# Side-chain changes in an antibody Fv against a Bacillus DUF1934 protein

The binder, an antibody Fv, covered a surface of β-strands and connecting loops on a DUF1934 domain-containing protein from Bacillus. This surface mixed aromatic and aliphatic side chains with several acidic ones. All structures and changes in binding described here were predicted, and none was measured.

Target, possibly one domain of the protein: MMKNGVPVQIHVHNVIQQGDDQNVIEFWTTGYYSTKDGATYIQYEEEHDFGHVKSLLKWTENELYIMRSGAVKMRQRFIEQQQTISNYETQYGTFRLATLTKSLGISTNQTDNRGTLKVHYDLNIGEEKHVHTLTIEYKEEQS

Starting Fv: VH: DVQLQESGPGLVKPSQSLSLTCTVTGYSVTIGAVSNWIRQFPGNKLEWMGYIILKKYTSYNPSLKSRISITRDTSKNQFFLQLNSVTTEDTATYYCAITDIYFEYWGQGTLVTVSA VL: DIVLTQSPTIMSVSPGEKVTLTCSASSSVSSASFYWYQQKPGSSPKVWIYSTSNLASGVPARFSGSGSGTSYSLTISSMEAEDAASYFCLQHYKRIMTFGGGTKLELK

Binder residues carry the prefix H: (heavy chain) or L: (light chain), and target residues carry none. Numbering is sequential along each chain. Each mutant was built on and compared with the template, the best design up to that point.

## H:Ile53Val

H:Ile53, in CDR-H2, packed against Tyr92 and Phe95. Shortening it to valine was predicted to leave binding about the same, and the template was kept. Valine held Phe95 but lost Tyr92, while L:Tyr35 gained a hydrogen bond to Gln91. A smaller branched side chain apparently sufficed here.

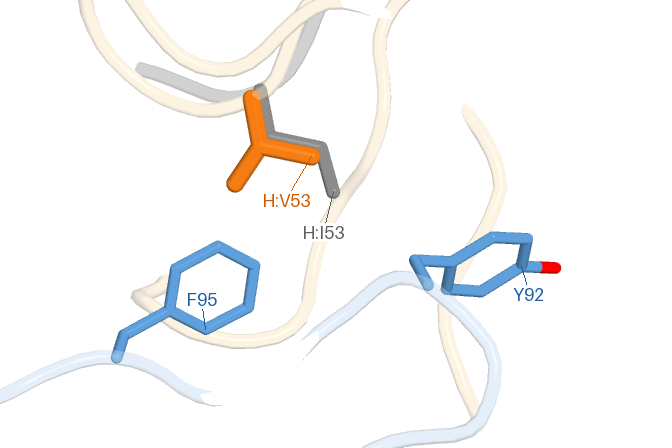
Close-up of H:Ile53Val with Tyr92 and Phe95, showing the old side chain in gray, the new one in orange and target residues in blue. In every panel, a dashed line is a polar contact in that particular model; a bond that most other predictions lack is treated as absent in the text.

## H:Tyr51Asn

H:Tyr51, also in CDR-H2, lay against Tyr92. The predicted effect of asparagine was strongly detrimental, and the change was dropped. No reliable pose emerged, but a small amide would plausibly be a poor substitute for contact between aromatic rings.

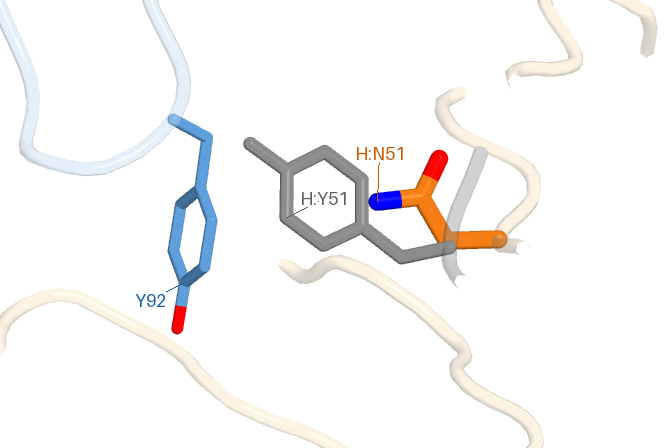
Close-up of H:Tyr51Asn with Tyr92.

## H:Gly32Leu

H:Gly32, in CDR-H1, only grazed Tyr88. With leucine, predicted affinity improved, and the mutant became the template. H:Leu32 packed on Tyr88 and Phe95, probably filling hydrophobic space that glycine had left empty. CDR-H3 contacts also shifted: H:Thr99 reached Phe50, and H:Tyr102 left Ile25 and gained hydrogen bonds to Glu46 and the Asp49 backbone.

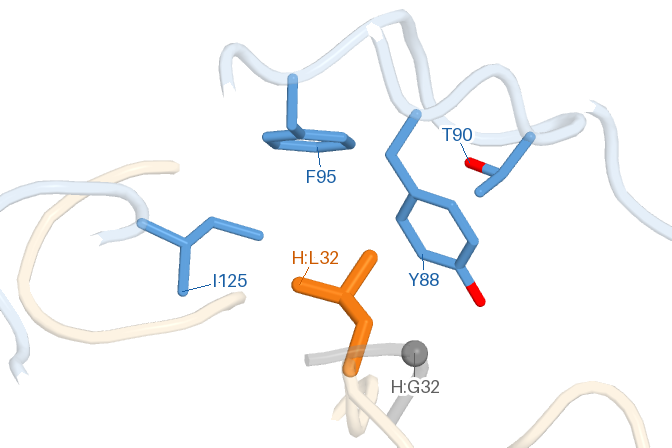
Close-up of H:Gly32Leu with Tyr88, Thr90, Phe95 and Ile125.

## H:Leu54Asn

H:Leu54, in CDR-H2, rested on Ile125 and Glu128. Introducing asparagine was expected to weaken binding, so leucine stayed. The amide hydrogen-bonded to Glu128 but no longer packed on Ile125, and H:Tyr102 lost its bonds to Glu46 and Asp49. In this template, the new polar contact apparently did not repay those losses.

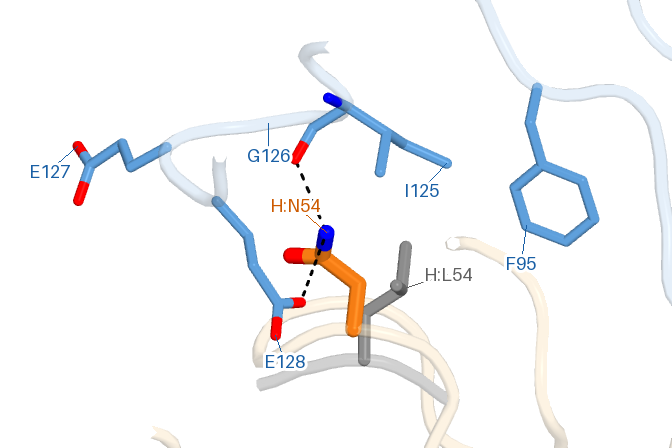
Close-up of H:Leu54Asn with Phe95, Ile125, Glu127 and Glu128.

## H:Leu54Glu/H:Tyr102Gln

H:Leu54 contacted Ile125 and Glu128, while H:Tyr102 packed on His48 and hydrogen-bonded to Glu46, Arg68 and the Asp49 backbone. The pair's effect on modelled binding was severely unfavorable, and it was discarded. The complex could not be modelled with confidence. Repulsion near Glu127 and Glu128 and loss of the tyrosine ring were both plausible causes.

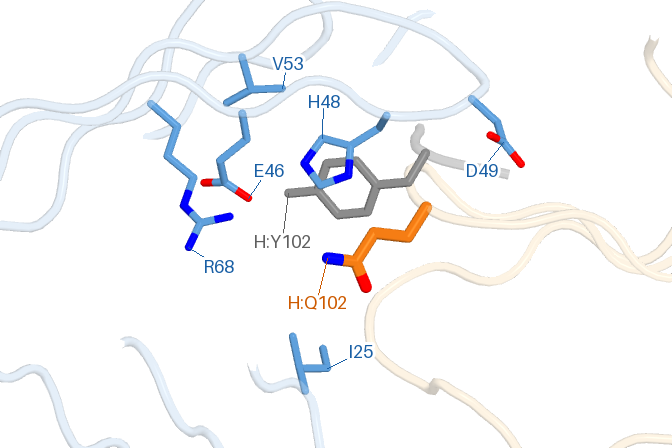
Close-up of H:Tyr102Gln with Glu46, His48, Asp49 and Arg68.

## H:Ile53Trp/L:Ala56His

H:Ile53 sat against Tyr92 and Phe95, and L:Ala56, in CDR-L2, brushed Asp49. Predicted affinity fell far below that of the template, which was retained. No dependable pose was found. Tryptophan may have crowded a site that accepted isoleucine and valine, although the histidine could also have contributed.

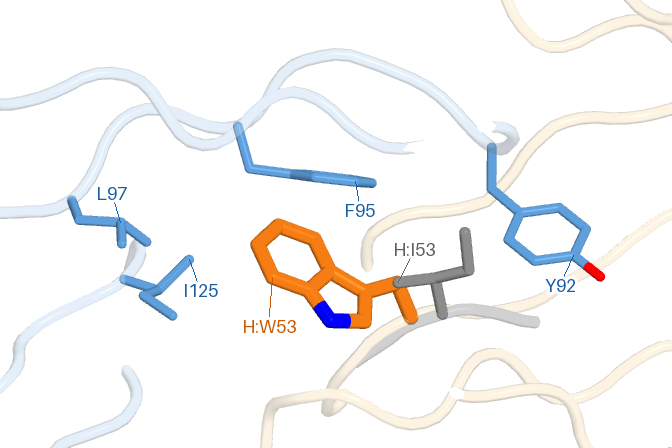
Close-up of H:Ile53Trp with Tyr92, Phe95, Leu97 and Ile125.

## H:Val29Ile/H:Leu54Ser

H:Val29, in CDR-H1, lightly touched Ile16, Gln18 and Ile25, and H:Leu54 packed on Ile125 and Glu128. Together, the changes were predicted to make binding much weaker, and neither was kept. Serine preserved both neighbors, but isoleucine found no stable partner and the pose moved. H:Ile31 left Tyr88, H:Leu32 left Phe95 and H:Ile53 left Tyr92, suggesting that disrupted aromatic packing was the cost.

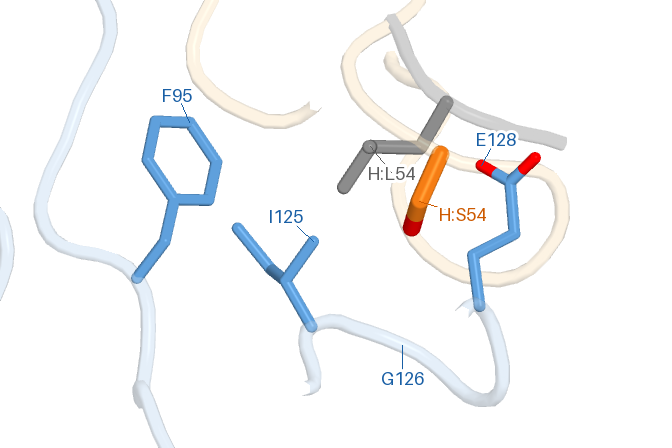
Close-up of H:Leu54Ser with Phe95, Ile125, Gly126 and Glu128.

## H:Tyr27Phe/H:Tyr102Asp

H:Tyr27, in CDR-H1, skimmed Asn23, whereas H:Tyr102 engaged Glu46, His48, Asp49 and Arg68. The computed effect was strongly detrimental, and the template stood. No credible pose was obtained. Aspartate, which removed a ring and brought negative charge near acidic residues, was the likelier cause, but it was not tested alone.

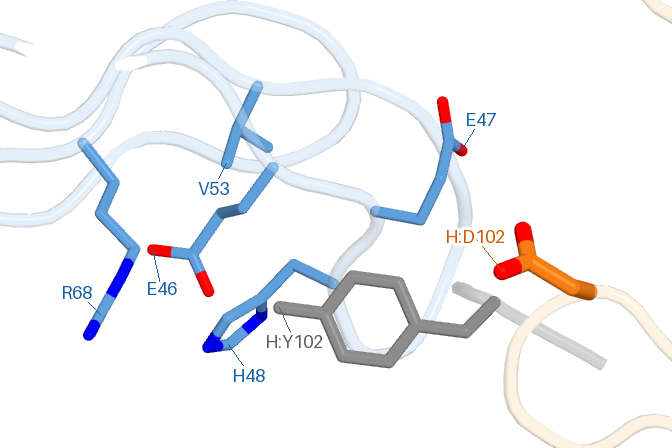
Close-up of H:Tyr102Asp with Glu46, Glu47, His48 and Arg68.

## H:Val29Thr/H:Ile101Leu

H:Val29 had only glancing contacts with Ile16, Gln18 and Ile25, while H:Ile101, in CDR-H3, packed on Ala71 and Val72. Predicted affinity rose, and this mutant became the template. Threonine packed on His130. Leucine lay against His48, Gly51 and Val53 and formed a backbone hydrogen bond with Phe50. H:Ser28 also bonded to the Ile16 backbone, although H:Tyr102 lost its bonds to Glu46 and Asp49. Either loop, or both, may have fitted better.

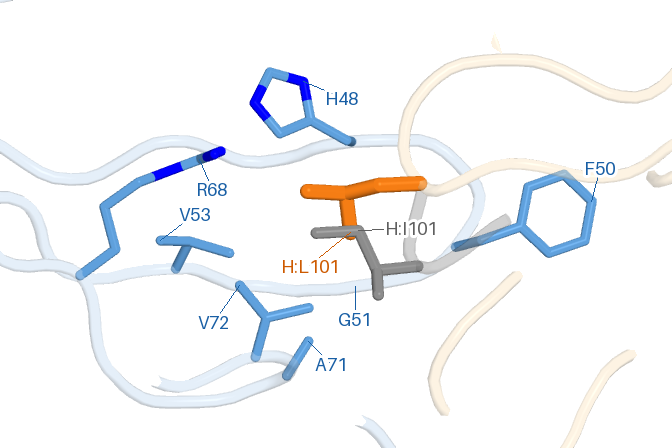
Close-up of H:Ile101Leu with His48, Phe50, Gly51, Val53, Ala71 and Val72.

## H:Thr30Pro/H:Ser35Trp/H:Lys56Tyr

H:Thr30 packed on Ile16 and Ile25, and its backbone hydrogen-bonded to His132. H:Ser35 and H:Lys56 had no consistent target contact. Adding the three changes was predicted to tighten binding, and all were carried forward. Proline kept Ile25 and the His132 bond, tryptophan made no lasting contact, and tyrosine just reached Glu127. Elsewhere, H:Ser28 packed on Ile16 and L:Tyr50 on Glu47. Proline may have stiffened CDR-H1, but the contacts did not clearly explain the gain.

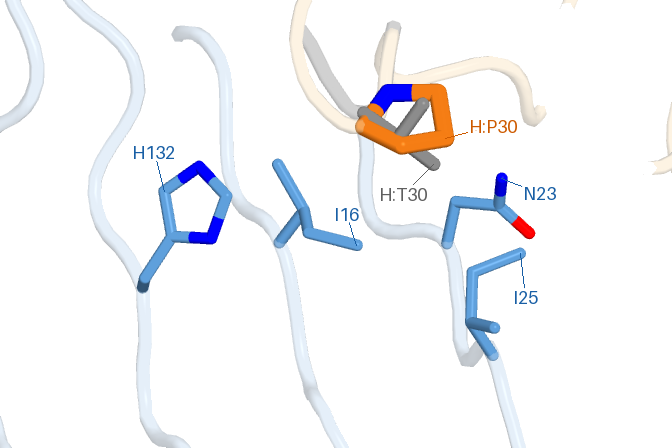
Close-up of H:Thr30Pro with Ile16, Asn23, Ile25 and His132.

## H:Leu54Asn/H:Phe103Met/L:Asn54His

H:Leu54 now packed on Phe95 and Ile125. H:Phe103 grazed Ile25 and Phe50, and L:Asn54 grazed Glu47. The predicted effect was roughly neutral, leaving the template unchanged. H:Asn54 and H:Met103 made only marginal contacts, but L:His54 hydrogen-bonded to Glu47. That bond and others, from H:Tyr102 to Asp49 and L:Tyr35 to Gln91, may have offset the loss of leucine packing.

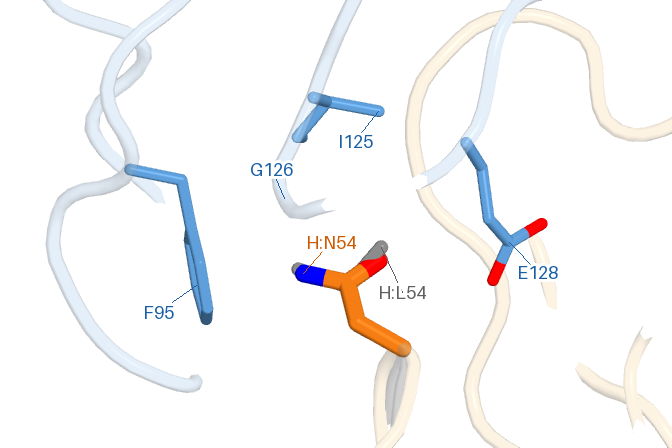
Close-up of H:Leu54Asn with Phe95, Ile125, Gly126 and Glu128.

## H:Tyr27Leu/H:Ser28Asn/H:Leu54Gly

H:Tyr27 brushed Gln18, Asp21 and Asn23. H:Ser28 packed on Ile16 and made hydrogen bonds with it and Asn23, while H:Leu54 covered Phe95 and Ile125. Computed affinity diminished sharply, and the mutant was set aside. H:Leu27 had no persistent contact, H:Asn28 exchanged Ile16 for Asp21 and Gln22, and H:Gly54 scarcely reached Glu128. H:Thr29 also left His130, and H:Pro30 left Ile25. Both CDR-H1 displacement and lost leucine packing probably contributed.

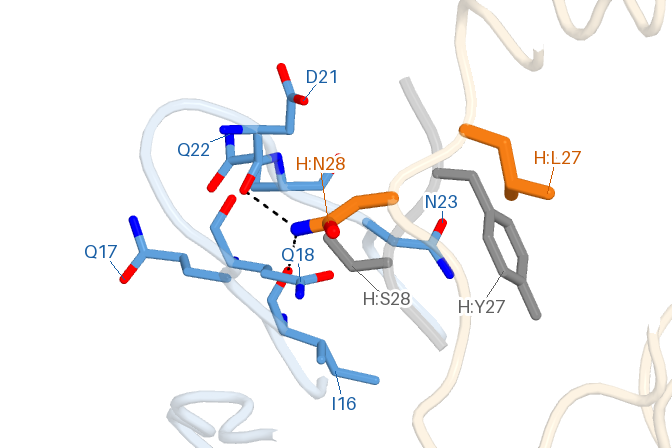
Close-up of H:Tyr27Leu and H:Ser28Asn with Ile16, Gln18, Asp21, Gln22 and Asn23.

## H:Thr29Glu

H:Thr29 packed on His130. Substituting glutamate was expected to make little difference to binding, and threonine stayed. The His130 contact survived, although the carboxylate lay near the like-charged Glu128. New packing elsewhere, including H:Tyr27 on Asn23 and H:Leu101 on Val72, may have balanced any repulsion.

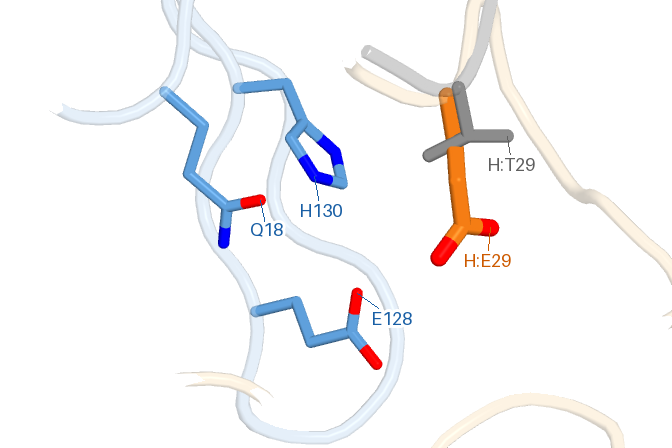
Close-up of H:Thr29Glu with Gln18, Glu128 and His130.

## H:Tyr27Asn/H:Val34Leu

H:Tyr27 lay loosely by Gln18, Asp21 and Asn23, and H:Val34 packed on Tyr92. The modelled effect on binding was very unfavorable, so neither change was adopted. Asparagine only grazed Asp21, and leucine still met Tyr92. However, H:Thr29 lost His130 and H:Ile31 lost Leu97, suggesting that one or both changes had unsettled CDR-H1.

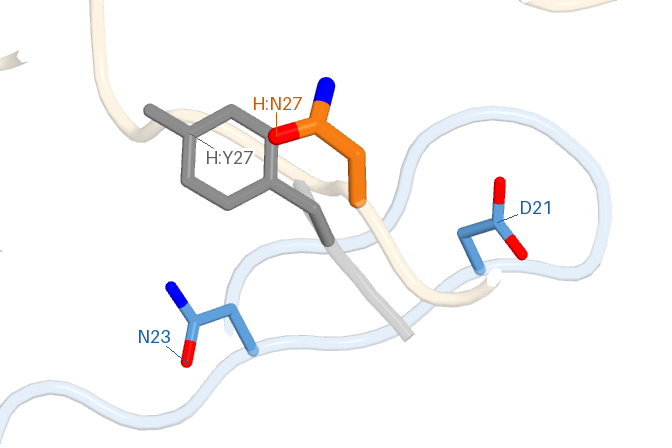
Close-up of H:Tyr27Asn with Asp21 and Asn23.

## H:Tyr27Asn/H:Thr29Gln/H:Thr99Trp

H:Tyr27 lightly contacted Gln18, Asp21 and Asn23, H:Thr29 rested on His130, and H:Thr99 on Phe50. Predicted affinity dropped steeply, and the template was kept. Asparagine remained peripheral, the glutamine backbone bonded to His130, and tryptophan still packed on Phe50. H:Ser28 lost its packing on Ile16, L:Tyr50 its packing on Glu47, and L:Ser57 a bond to Asp49. Both edges of the interface seemed disturbed, though no single change could be blamed.

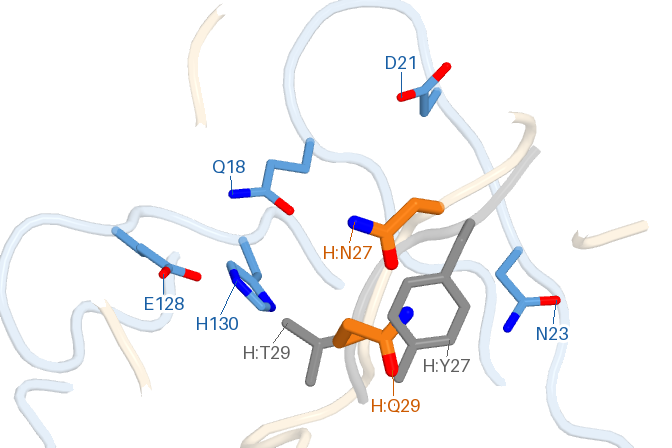
Close-up of H:Tyr27Asn and H:Thr29Gln with Gln18, Asp21, Asn23, Glu128 and His130.

## H:Ile31Gly/L:Tyr35Val/L:Ser57His

H:Ile31 nestled among Met74, Tyr88, Leu97 and Leu123. L:Tyr35 packed on Phe50, and L:Ser57 hydrogen-bonded to Asp49. These changes were predicted to weaken binding greatly and were not retained. Glycine, valine and histidine only brushed His130, Phe50 and Asp49, respectively, and H:Pro30 lost its bond to His132. Emptying the hydrophobic pocket was probably costly, but its share could not be separated from the light-chain losses.

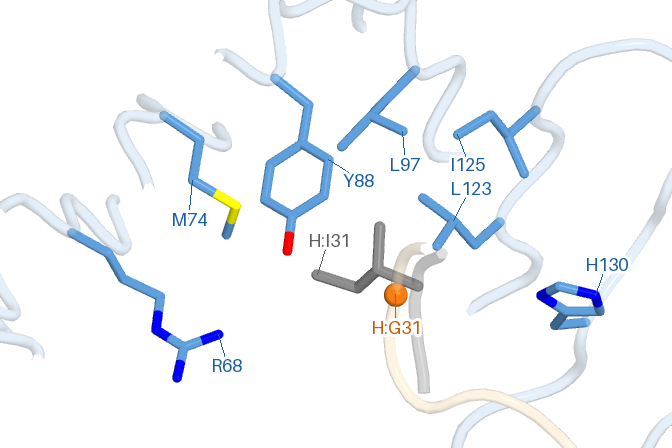
Close-up of H:Ile31Gly with Met74, Tyr88, Leu97, Leu123 and His130.

## H:Asp100Met

H:Asp100, in CDR-H3, made only slight contact with Phe50. The predicted effect of methionine was strongly detrimental, and aspartate stayed. Methionine found no steady partner, while CDR-H1 contacts rearranged: H:Gly26 lost Asp21, H:Ser28 lost contacts with Ile16 and Asn23, and H:Leu32 and H:Val34 met Phe50. The aspartate may therefore have supported the loop arrangement rather than gripping the target itself.

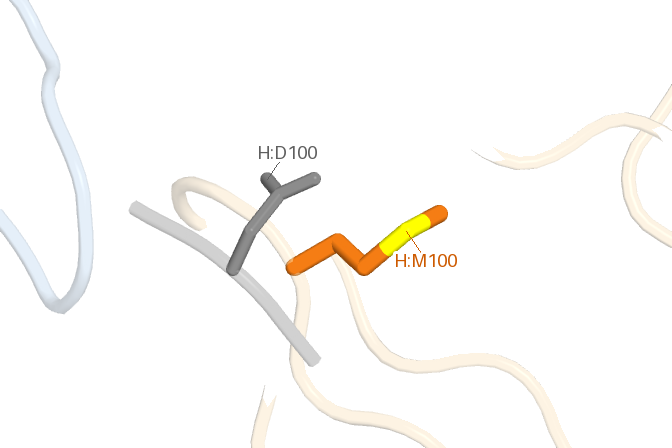
Close-up of H:Asp100Met, with no target residue near enough to be drawn.

## The final design

The best design carried H:Val29Thr/H:Thr30Pro/H:Gly32Leu/H:Ser35Trp/H:Lys56Tyr/H:Ile101Leu. It was predicted to bind far better than the starting Fv, and its interface was modelled with confidence.

Final Fv: VH: DVQLQESGPGLVKPSQSLSLTCTVTGYSTPILAVWNWIRQFPGNKLEWMGYIILKYYTSYNPSLKSRISITRDTSKNQFFLQLNSVTTEDTATYYCAITDLYFEYWGQGTLVTVSA VL: DIVLTQSPTIMSVSPGEKVTLTCSASSSVSSASFYWYQQKPGSSPKVWIYSTSNLASGVPARFSGSGSGTSYSLTISSMEAEDAASYFCLQHYKRIMTFGGGTKLELK

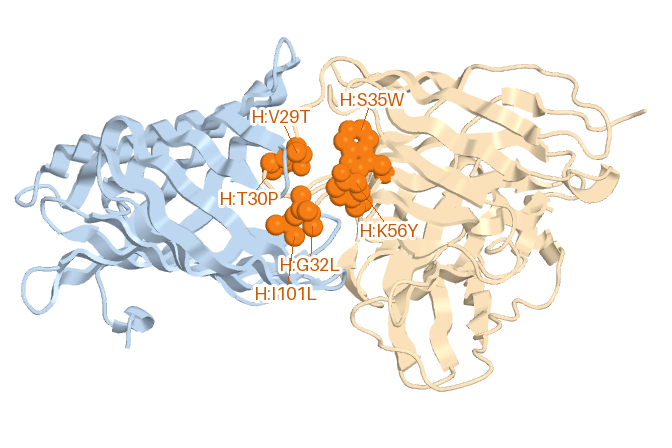
The whole final complex, with the target in pale blue, the binder in pale orange and side chains that differ from the start as orange spheres.

## What the predictions favored on this target

The predictions favored aliphatic side chains against the target's hydrophobic patch: H:Ile31 among Met74, Tyr88, Leu97 and Leu123, H:Leu32 on Tyr88 and Phe95, and isoleucine or valine at H:53. Leucine was preferred at H:54, although asparagine was tolerated in one combination. Tyr92 was best met by the ring of H:Tyr51, alongside H:Val34, L:His92 and L:Met97.

Around His48 and Phe50, the favored design placed H:Leu101, H:Tyr102, L:Tyr35 and L:Tyr50, with H:Tyr102 also bonding to Arg68. Polar partners lined the rim: H:Ser28 at Ile16 and Asn23, L:Ser57 at Asp49, and H:Lys55 and H:Arg72 in salt bridges with Glu127 and Glu128. H:29 accepted threonine or glutamate against His130.

The clearest changes to avoid were asparagine at H:51 and methionine at H:100. Evidence from combined changes alone also argued against emptying H:31, placing tryptophan at H:53, putting acids at H:54 or H:102, and replacing H:Tyr27. Light contact with the target did not mean that a residue could safely be changed.